The surface this nanobody covered in the models was a patch of helices and adjoining loops, with charged and hydrophobic side chains close together, on an HTH cro/C1-type domain-containing protein from Bifidobacterium. Every structure and binding outcome here was computed, and nothing was measured.

Target: MIKQTKLDEQSIAIADAVKAEAARVGVSGKRLAQDIGRDRNYIYERFRYEKPFDTNDLSIIAKSLGISLESLFQSATFGQQIHRAFAPTQVRAA

Starting nanobody: QVQLVESGGGLVQVGGSLRLSCVVSGSIDFLGLVGWYRQAPGKRREMVADILNLGSTDYAGSVKGRFTISRDNAKKTSYLQMNNVKPEDTGVYYCRLTQFGSYWGQGTQVTVSS

Backbone model:
């Protein structure tokens, strides 16, 4: 059995978007877990990039945070674009 | 425009109860974190309770077990049920909606008398 030790780039971006949107409303991972019916370790494993959020997770997280699932994905895409734009090899003019 | 309006404040005797309401109106969905804060004369505004869209709550230690926050998303309204009130609960109570920034009401006065 091969253990997966690294999340792919998209899963990391989605986890970062969840963190960012929770932070925007001042909600800790513990509070988010409580609101969606998960234990806190479930959320923090994903925040540490140890496991991915699945689509059911993202759907109920979006409801909890008062955003659409589309907005959550747009947040993930925007974060990747910003990160790439300011990387040493990918600096872009605005 | 977005407007938060608190109501239900007033004079209440020590050990009594009071229910505050916060109605959100305008071109915004009633989503995100709703909080109640209070400010006594000469003191900083402090968090009292807040509630997430799906009902998860948090309370300041000084009010835990005495106050209950709730929300009715269909009515765009949050409630703060204040039971067994104490003199230190006196202050102006503010409603806050955090959703891509913060929106505040103008406040409602609560005065606890003996």
């Amino acid at each position: 059995m091969i253990k997966q030790t690294k999340l792919d780039e998209q899963s990391i971006a989605i986890a970062d978007a969840v963190k960012a949107e929770a932070a925007r409303v001042g909600v800790s991972g513990k509070r988010l877990a409580q609101d969606i019916g998960r234990d806190r370790n479930y959320i923090y494993e994903r925040f540490r990039y140890e496991k991915p959020f699945d689509t059911n997770d993202l759907s109920i997280i979006a409801k909890s945070l008062g955003i659409s699932l589309e907005s959550l994905f747009q947040s993930a895409t925007f974060g990747q674009q910003i990160h790439r734009a300011f990387a040493p090899t990918q600096v872009r003019a605005a | 425009q977005v407007q938060l309006v608190e109501s239900g404040g007033g004079l209440v005797q020590v050990g009594g109860s009071l229910r505050l309401s916060c109605v959100v109106s305008g071109s915004i969905d009633f989503l995100g974190l709703v909080g109640w804060y209070r400010q006594a004369p000469g003191k900083r505004r402090e968090m009292v309770a807040d509630i997430l869209n799906l009902g998860s709550t948090d309370y300041a230690g000084s009010v835990k077990g005495r106050f209950t926050i709730s929300r009715d998303n269909a009515k765009k309204t949050s409630y703060l049920q204040m039971n067994n009130v104490k003199p230190e609960d006196t202050g102006v109570y503010y409603c806050r909606l955090t959703q891509f920034g913060s929106y505040w009401g103008q406040g409602t006065q609560v005065t606890v008398s003996s």

Numbering is sequential along each chain, with no antibody scheme. At the start, the binder's CDR2 lay against target R31, D35, K63 and S64, CDR3 met R24, V25 and I67, and CDR1 touched G66. Each mutant carried one swap in the binder and was compared with the incumbent, the best design up to that point.

The first swap was T98R in CDR3, where threonine rested against target V25. Predicted binding improved, and the mutant became the incumbent. Arginine kept that contact and added a hydrogen bond to the V25 backbone, probably thanks to its longer reach. Binder Q99 also gained a bond to the target's G66 backbone, and F30 replaced L31 as the CDR1 residue against G66.

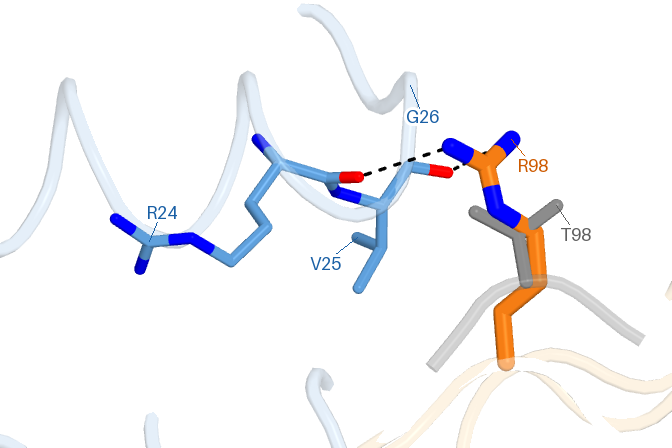
T98R beside target R24, V25 and G26, with the old side chain gray, the new one orange and the target's residues blue. Here and below, any dashes link polar atoms that lie close in one sampled model; a bond that most other predictions lack is treated as absent in the text.

L52P changed a CDR2 leucine that lay across target V27, R31 and D35. Predicted binding fell sharply. The model could not place this mutant reliably, so there were no new contacts to read. Proline likely gave up the leucine's coverage while constraining the loop's backbone.

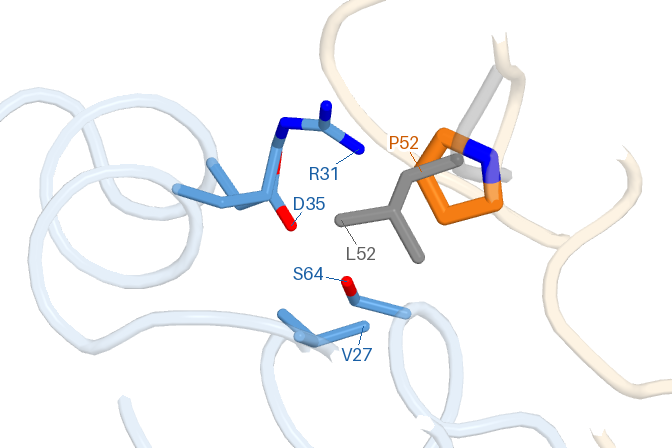
L52P with target V27, R31, D35 and S64.

Binder D58, at the far end of CDR2, only grazed target R31 before the swap D58F. The result was a large reduction in predicted binding, with no trustworthy pose. So slight a contact hardly explains that, although negative charge near R31 may have mattered.

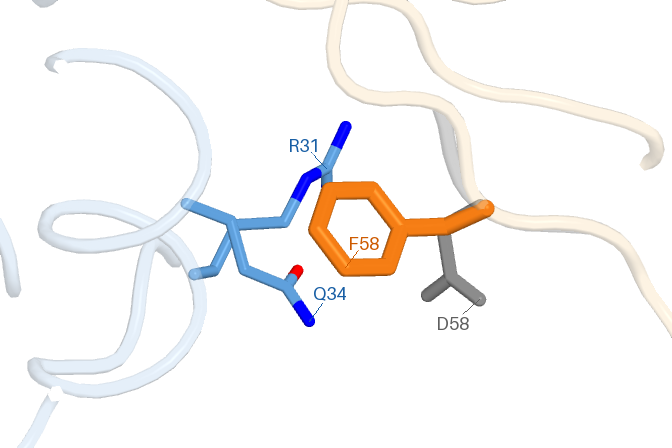
D58F overlaid on the earlier pose, near target R31 and Q34.

S56F replaced a serine that hydrogen-bonded to target R31 and D35 through both backbone and side chain, and also touched Q34. Predicted binding was greatly reduced, and the complex became uncertain. Phenylalanine has no hydroxyl to make those side-chain bonds, and its ring may have crowded the helix.

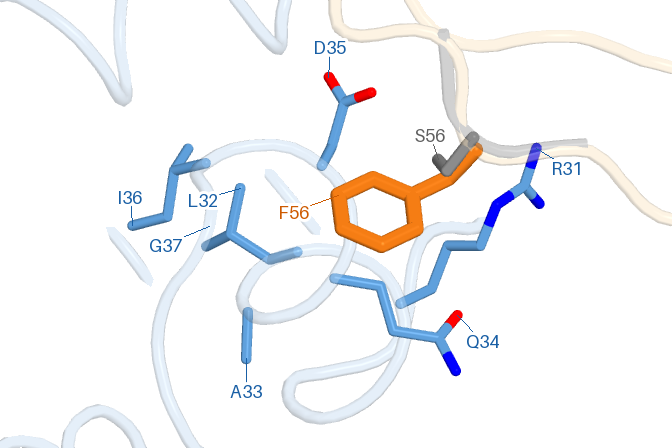
S56F overlaid on the earlier pose, along target R31, Q34 and D35.

Next door, G55R altered a glycine whose backbone bonded to target D35. Predicted binding dropped steeply, leaving no dependable pose. Arginine beside an aspartate looks attractive on paper, but this turn may have needed glycine's small size or its unusual backbone angles.

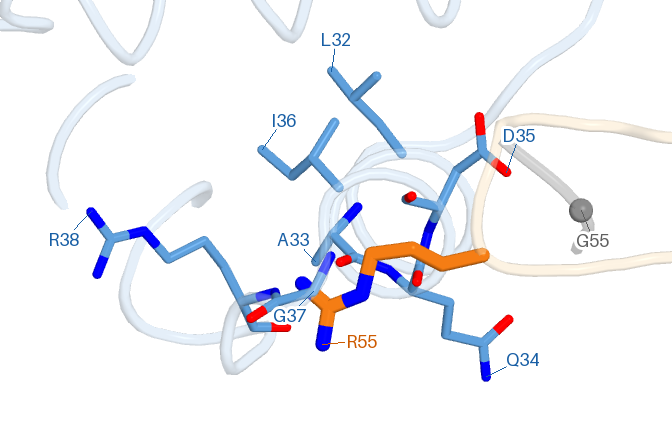
G55R overlaid on the earlier pose, near target Q34, D35 and I36.

R98W revisited the CDR3 arginine that touched target V25 and bonded to its backbone. This greatly reduced predicted binding, and no convincing complex emerged. A rigid indole presumably could not reach the backbone as flexible arginine had, and may have been too broad for a spot that also accepted threonine.

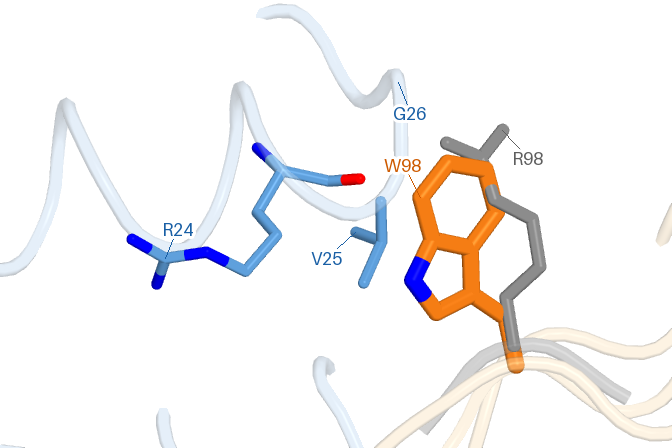
R98W overlaid on the earlier pose, beside target R24, V25 and G26.

In N53D, the outgoing asparagine had bonded to the target's K63 backbone and leaned on K63 and S64. Predicted binding was much reduced, with the binder's placement left in doubt. Aspartate has nearly the same shape but cannot donate a side-chain hydrogen bond, and its charge may have been unwelcome near backbone carbonyls and target D35.

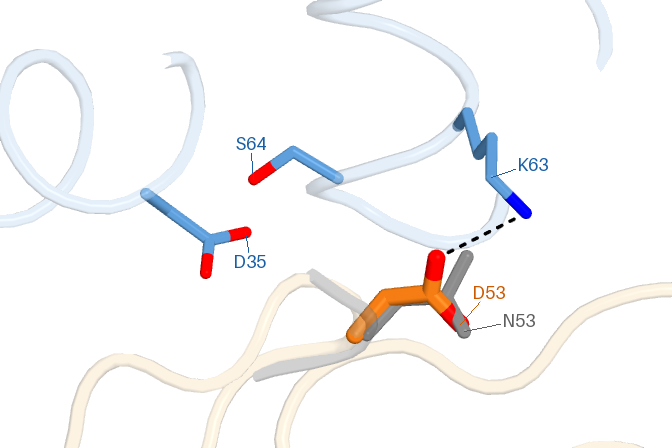
N53D with target D35, K63 and S64.

T57Y enlarged a CDR2 threonine that made only glancing contact with target R31. A heavy loss of predicted binding followed, without a reliable pose. The contacts offered no clear explanation.

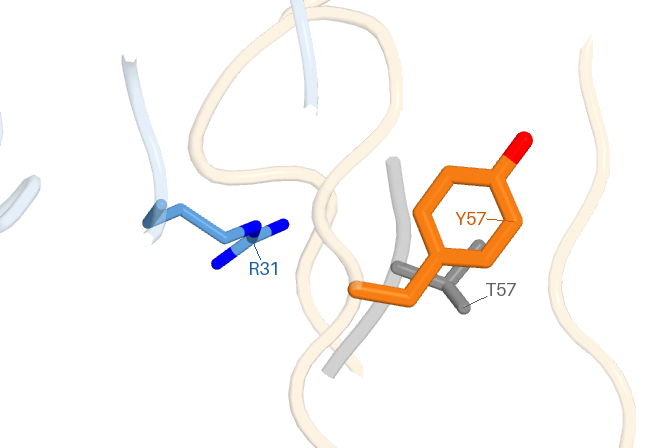
T57Y overlaid on the earlier pose, near target R31.

In CDR1, G32Y put a ring on a glycine that skimmed target L65 and G66. Predicted binding was essentially unchanged, so the incumbent stayed. Tyrosine only brushed V25 and L65, while CDR3 lost its packing on V25 and I67 and its bond to G66. There was apparently room for bulk here, but little to gain from it.

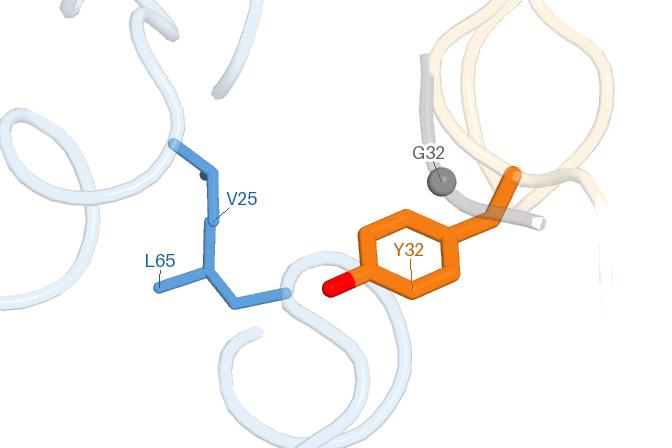
G32Y near target V25 and L65, with the old binder overlaid on the new pose.

L52D put an acid in place of the leucine spanning target V27, R31 and D35. Predicted binding came out far lower, and the model settled on no credible arrangement. R31 might have offered a salt bridge, but the carboxylate would also have faced hydrophobic V27 and acidic D35. Together with proline, this suggested a need for leucine's extended nonpolar surface.

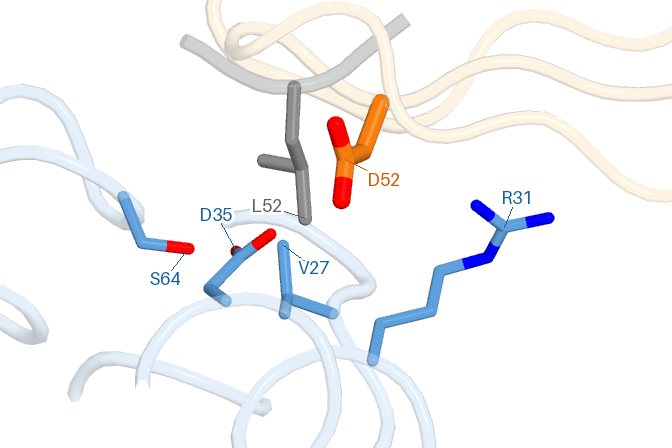
L52D with target V27, R31, D35 and S64.

D50A trimmed the binder aspartate that formed a salt bridge with target R31. Predicted binding was severely reduced, and the pose could no longer be trusted. The simplest reading is that this charge pair helped anchor CDR2.

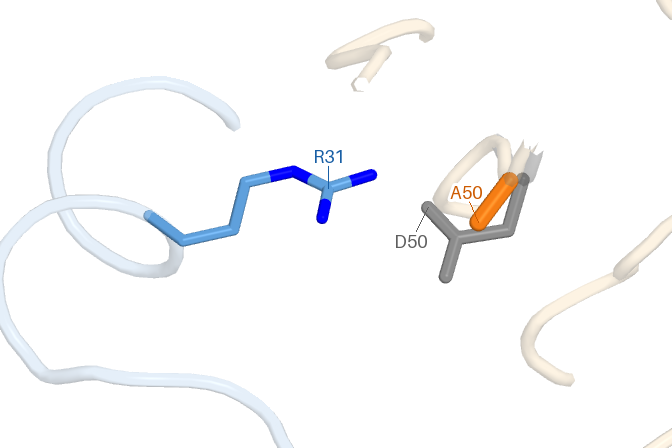
D50A overlaid on the earlier pose, facing target R31.

F30S shrank the CDR1 phenylalanine lying against target G66. With this swap predicted binding improved, and the mutant took over as incumbent, carrying T98R along. Serine barely reached G66, and binder L52 lost its packing on R31, so the contacts did not explain the gain. Perhaps the ring had been an awkward fit at the edge of the site.

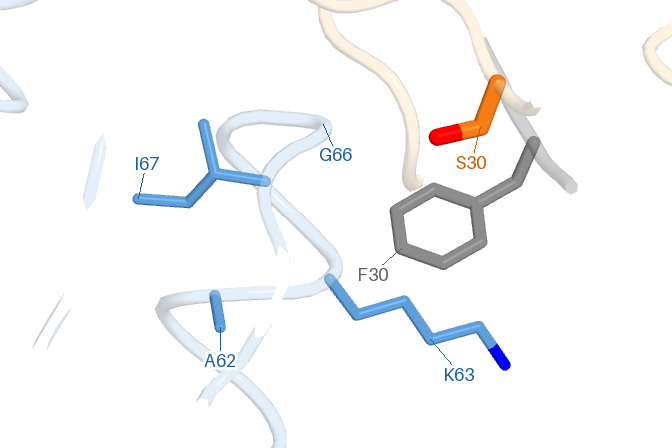
F30S near target K63, G66 and I67.

L33Q changed a CDR1 leucine in light contact with target V25, G26, V27 and R31. Predicted binding suffered a large reduction. Glutamine still brushed both valines and binder L52 regained R31, but S56 lost its side-chain bond to D35, and CDR3 lost its hold on G66 and I67. A nonpolar residue here may have suited the valines and supported the neighbouring loops.

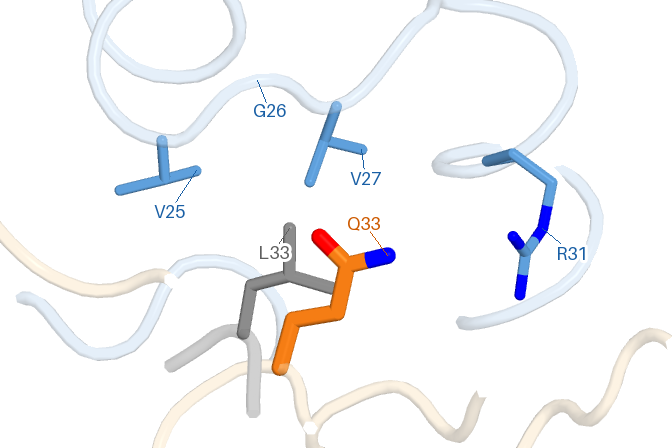
L33Q with target V25, G26, V27 and R31.

L54S replaced a CDR2 leucine that nestled among target D35, I36, I60, K63 and S64, with its backbone bonded to D35. Predicted binding was far weaker. The binder adopted a different pose, in which serine touched R31 and bonded to D35 through backbone and side chain. The added polar bond apparently could not replace hydrophobic packing between the helices.

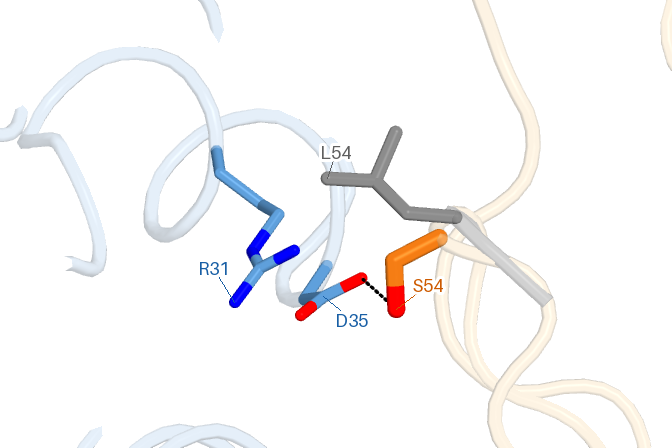
L54S beside target R31 and D35, with the old binder overlaid on the new pose.

S56D put a charge on the serine that touched target Q34 and hydrogen-bonded to R31 and D35. Predicted binding plunged, and no pose was well supported. Aspartate probably repelled D35 and, like phenylalanine, could not stand in for a small hydroxyl donor.

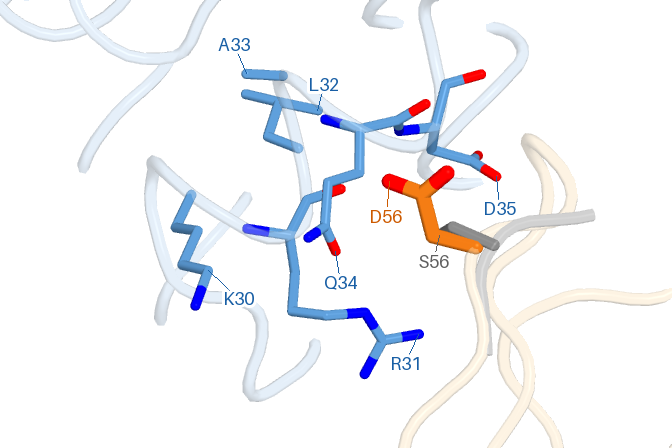
S56D overlaid on the earlier pose, along target R31, Q34 and D35.

N53G removed the side chain that bonded to the target's K63 backbone and touched S64. Predicted binding was improved, making this the incumbent, with T98R and F30S retained. Glycine formed a backbone-to-backbone hydrogen bond with S64, while binder L52 regained R31 and Q99 settled against G66. The loop could probably approach the helix more closely, which aspartate, with asparagine's bulk plus a charge, would not have allowed.

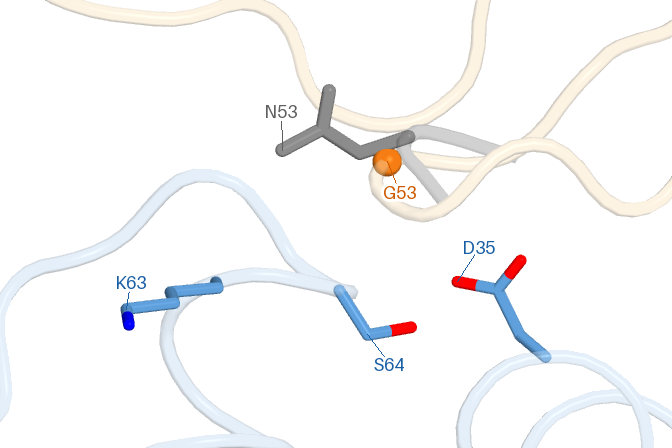
N53G with target D35, K63 and S64.

G32E added an acid to the CDR1 glycine, by then just grazing target S64, L65 and G66. Predicted binding was strongly reduced. Glutamate pressed against G66, and binder L33 and L54 picked up L65 and K63, but R98 lost its packing on V25 and Q99 its bond to G66. Tyrosine had been tolerated despite similar losses, so an unpaired charge was a likelier cause than size.

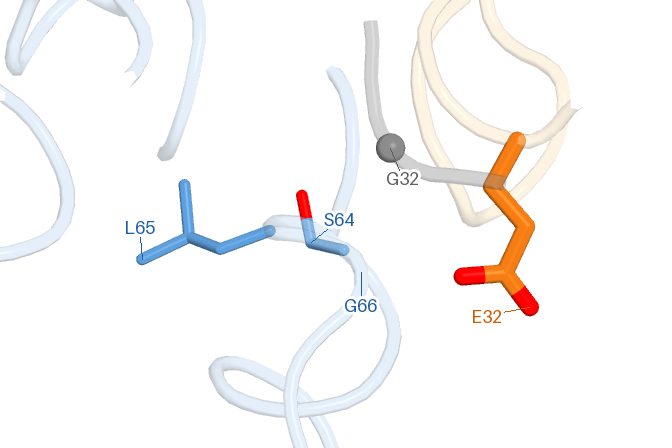
G32E near target S64, L65 and G66.

I51Q swapped a CDR2 isoleucine that scarcely touched target R31. Predicted binding was reduced, though less drastically than with G32E. Glutamine made no consistent target contact. Binder L33 and L54 again gained L65 and K63, but S56 lost a bond to R31, and R98 lost its V25 packing and came near the like-charged R31. The isoleucine may have worked indirectly, by bracing the loop.

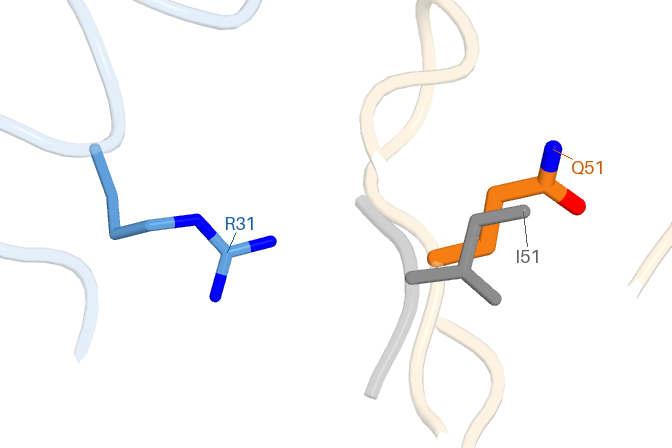
I51Q near target R31.

The best design overall was the N53G mutant, which combined T98R, F30S and N53G. Its predicted binding was greatly improved over the start, and its interface was modelled with confidence.

Final nanobody: QVQLVESGGGLVQVGGSLRLSCVVSGSIDSLGLVGWYRQAPGKRREMVADILGLGSTDYAGSVKGRFTISRDNAKKTSYLQMNNVKPEDTGVYYCRLRQFGSYWGQGTQVTVSS

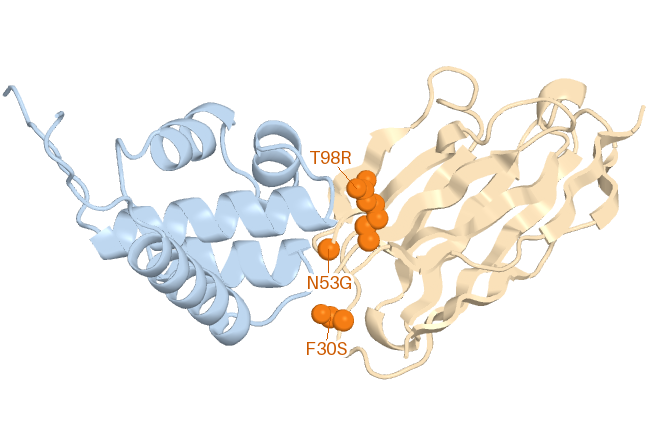
The whole final complex, with the target pale blue, the binder pale orange and the side chains that differ from the start as orange spheres.

For this target, the predictions favored a close-fitting CDR2 as the core of the interface. That meant an acid at binder position 50 for target R31, leucine at 52 across V27, R31 and D35, and leucine at 54 against I36 and S64. Glycines at 53 and 55 made backbone bonds to S64 and D35, and a small hydroxyl at 56 served both R31 and D35.

Around that core, they favored a long, flexible donor at binder position 98 for the target's V25 backbone, nonpolar leucine at 33 against V25, and serine over phenylalanine at 30. Binder Q99 and F100 covered G66 and I67, though neither was varied.

The predictions went against new acids at 32, 52, 53 and 56, aromatic rings at 56, 57, 58 and 98, proline at 52, arginine at 55, and polar replacements at 33, 51 and 54. Even lightly touching residues such as L33, I51, T57 and D58 were better left as they were than swapped in the ways tried.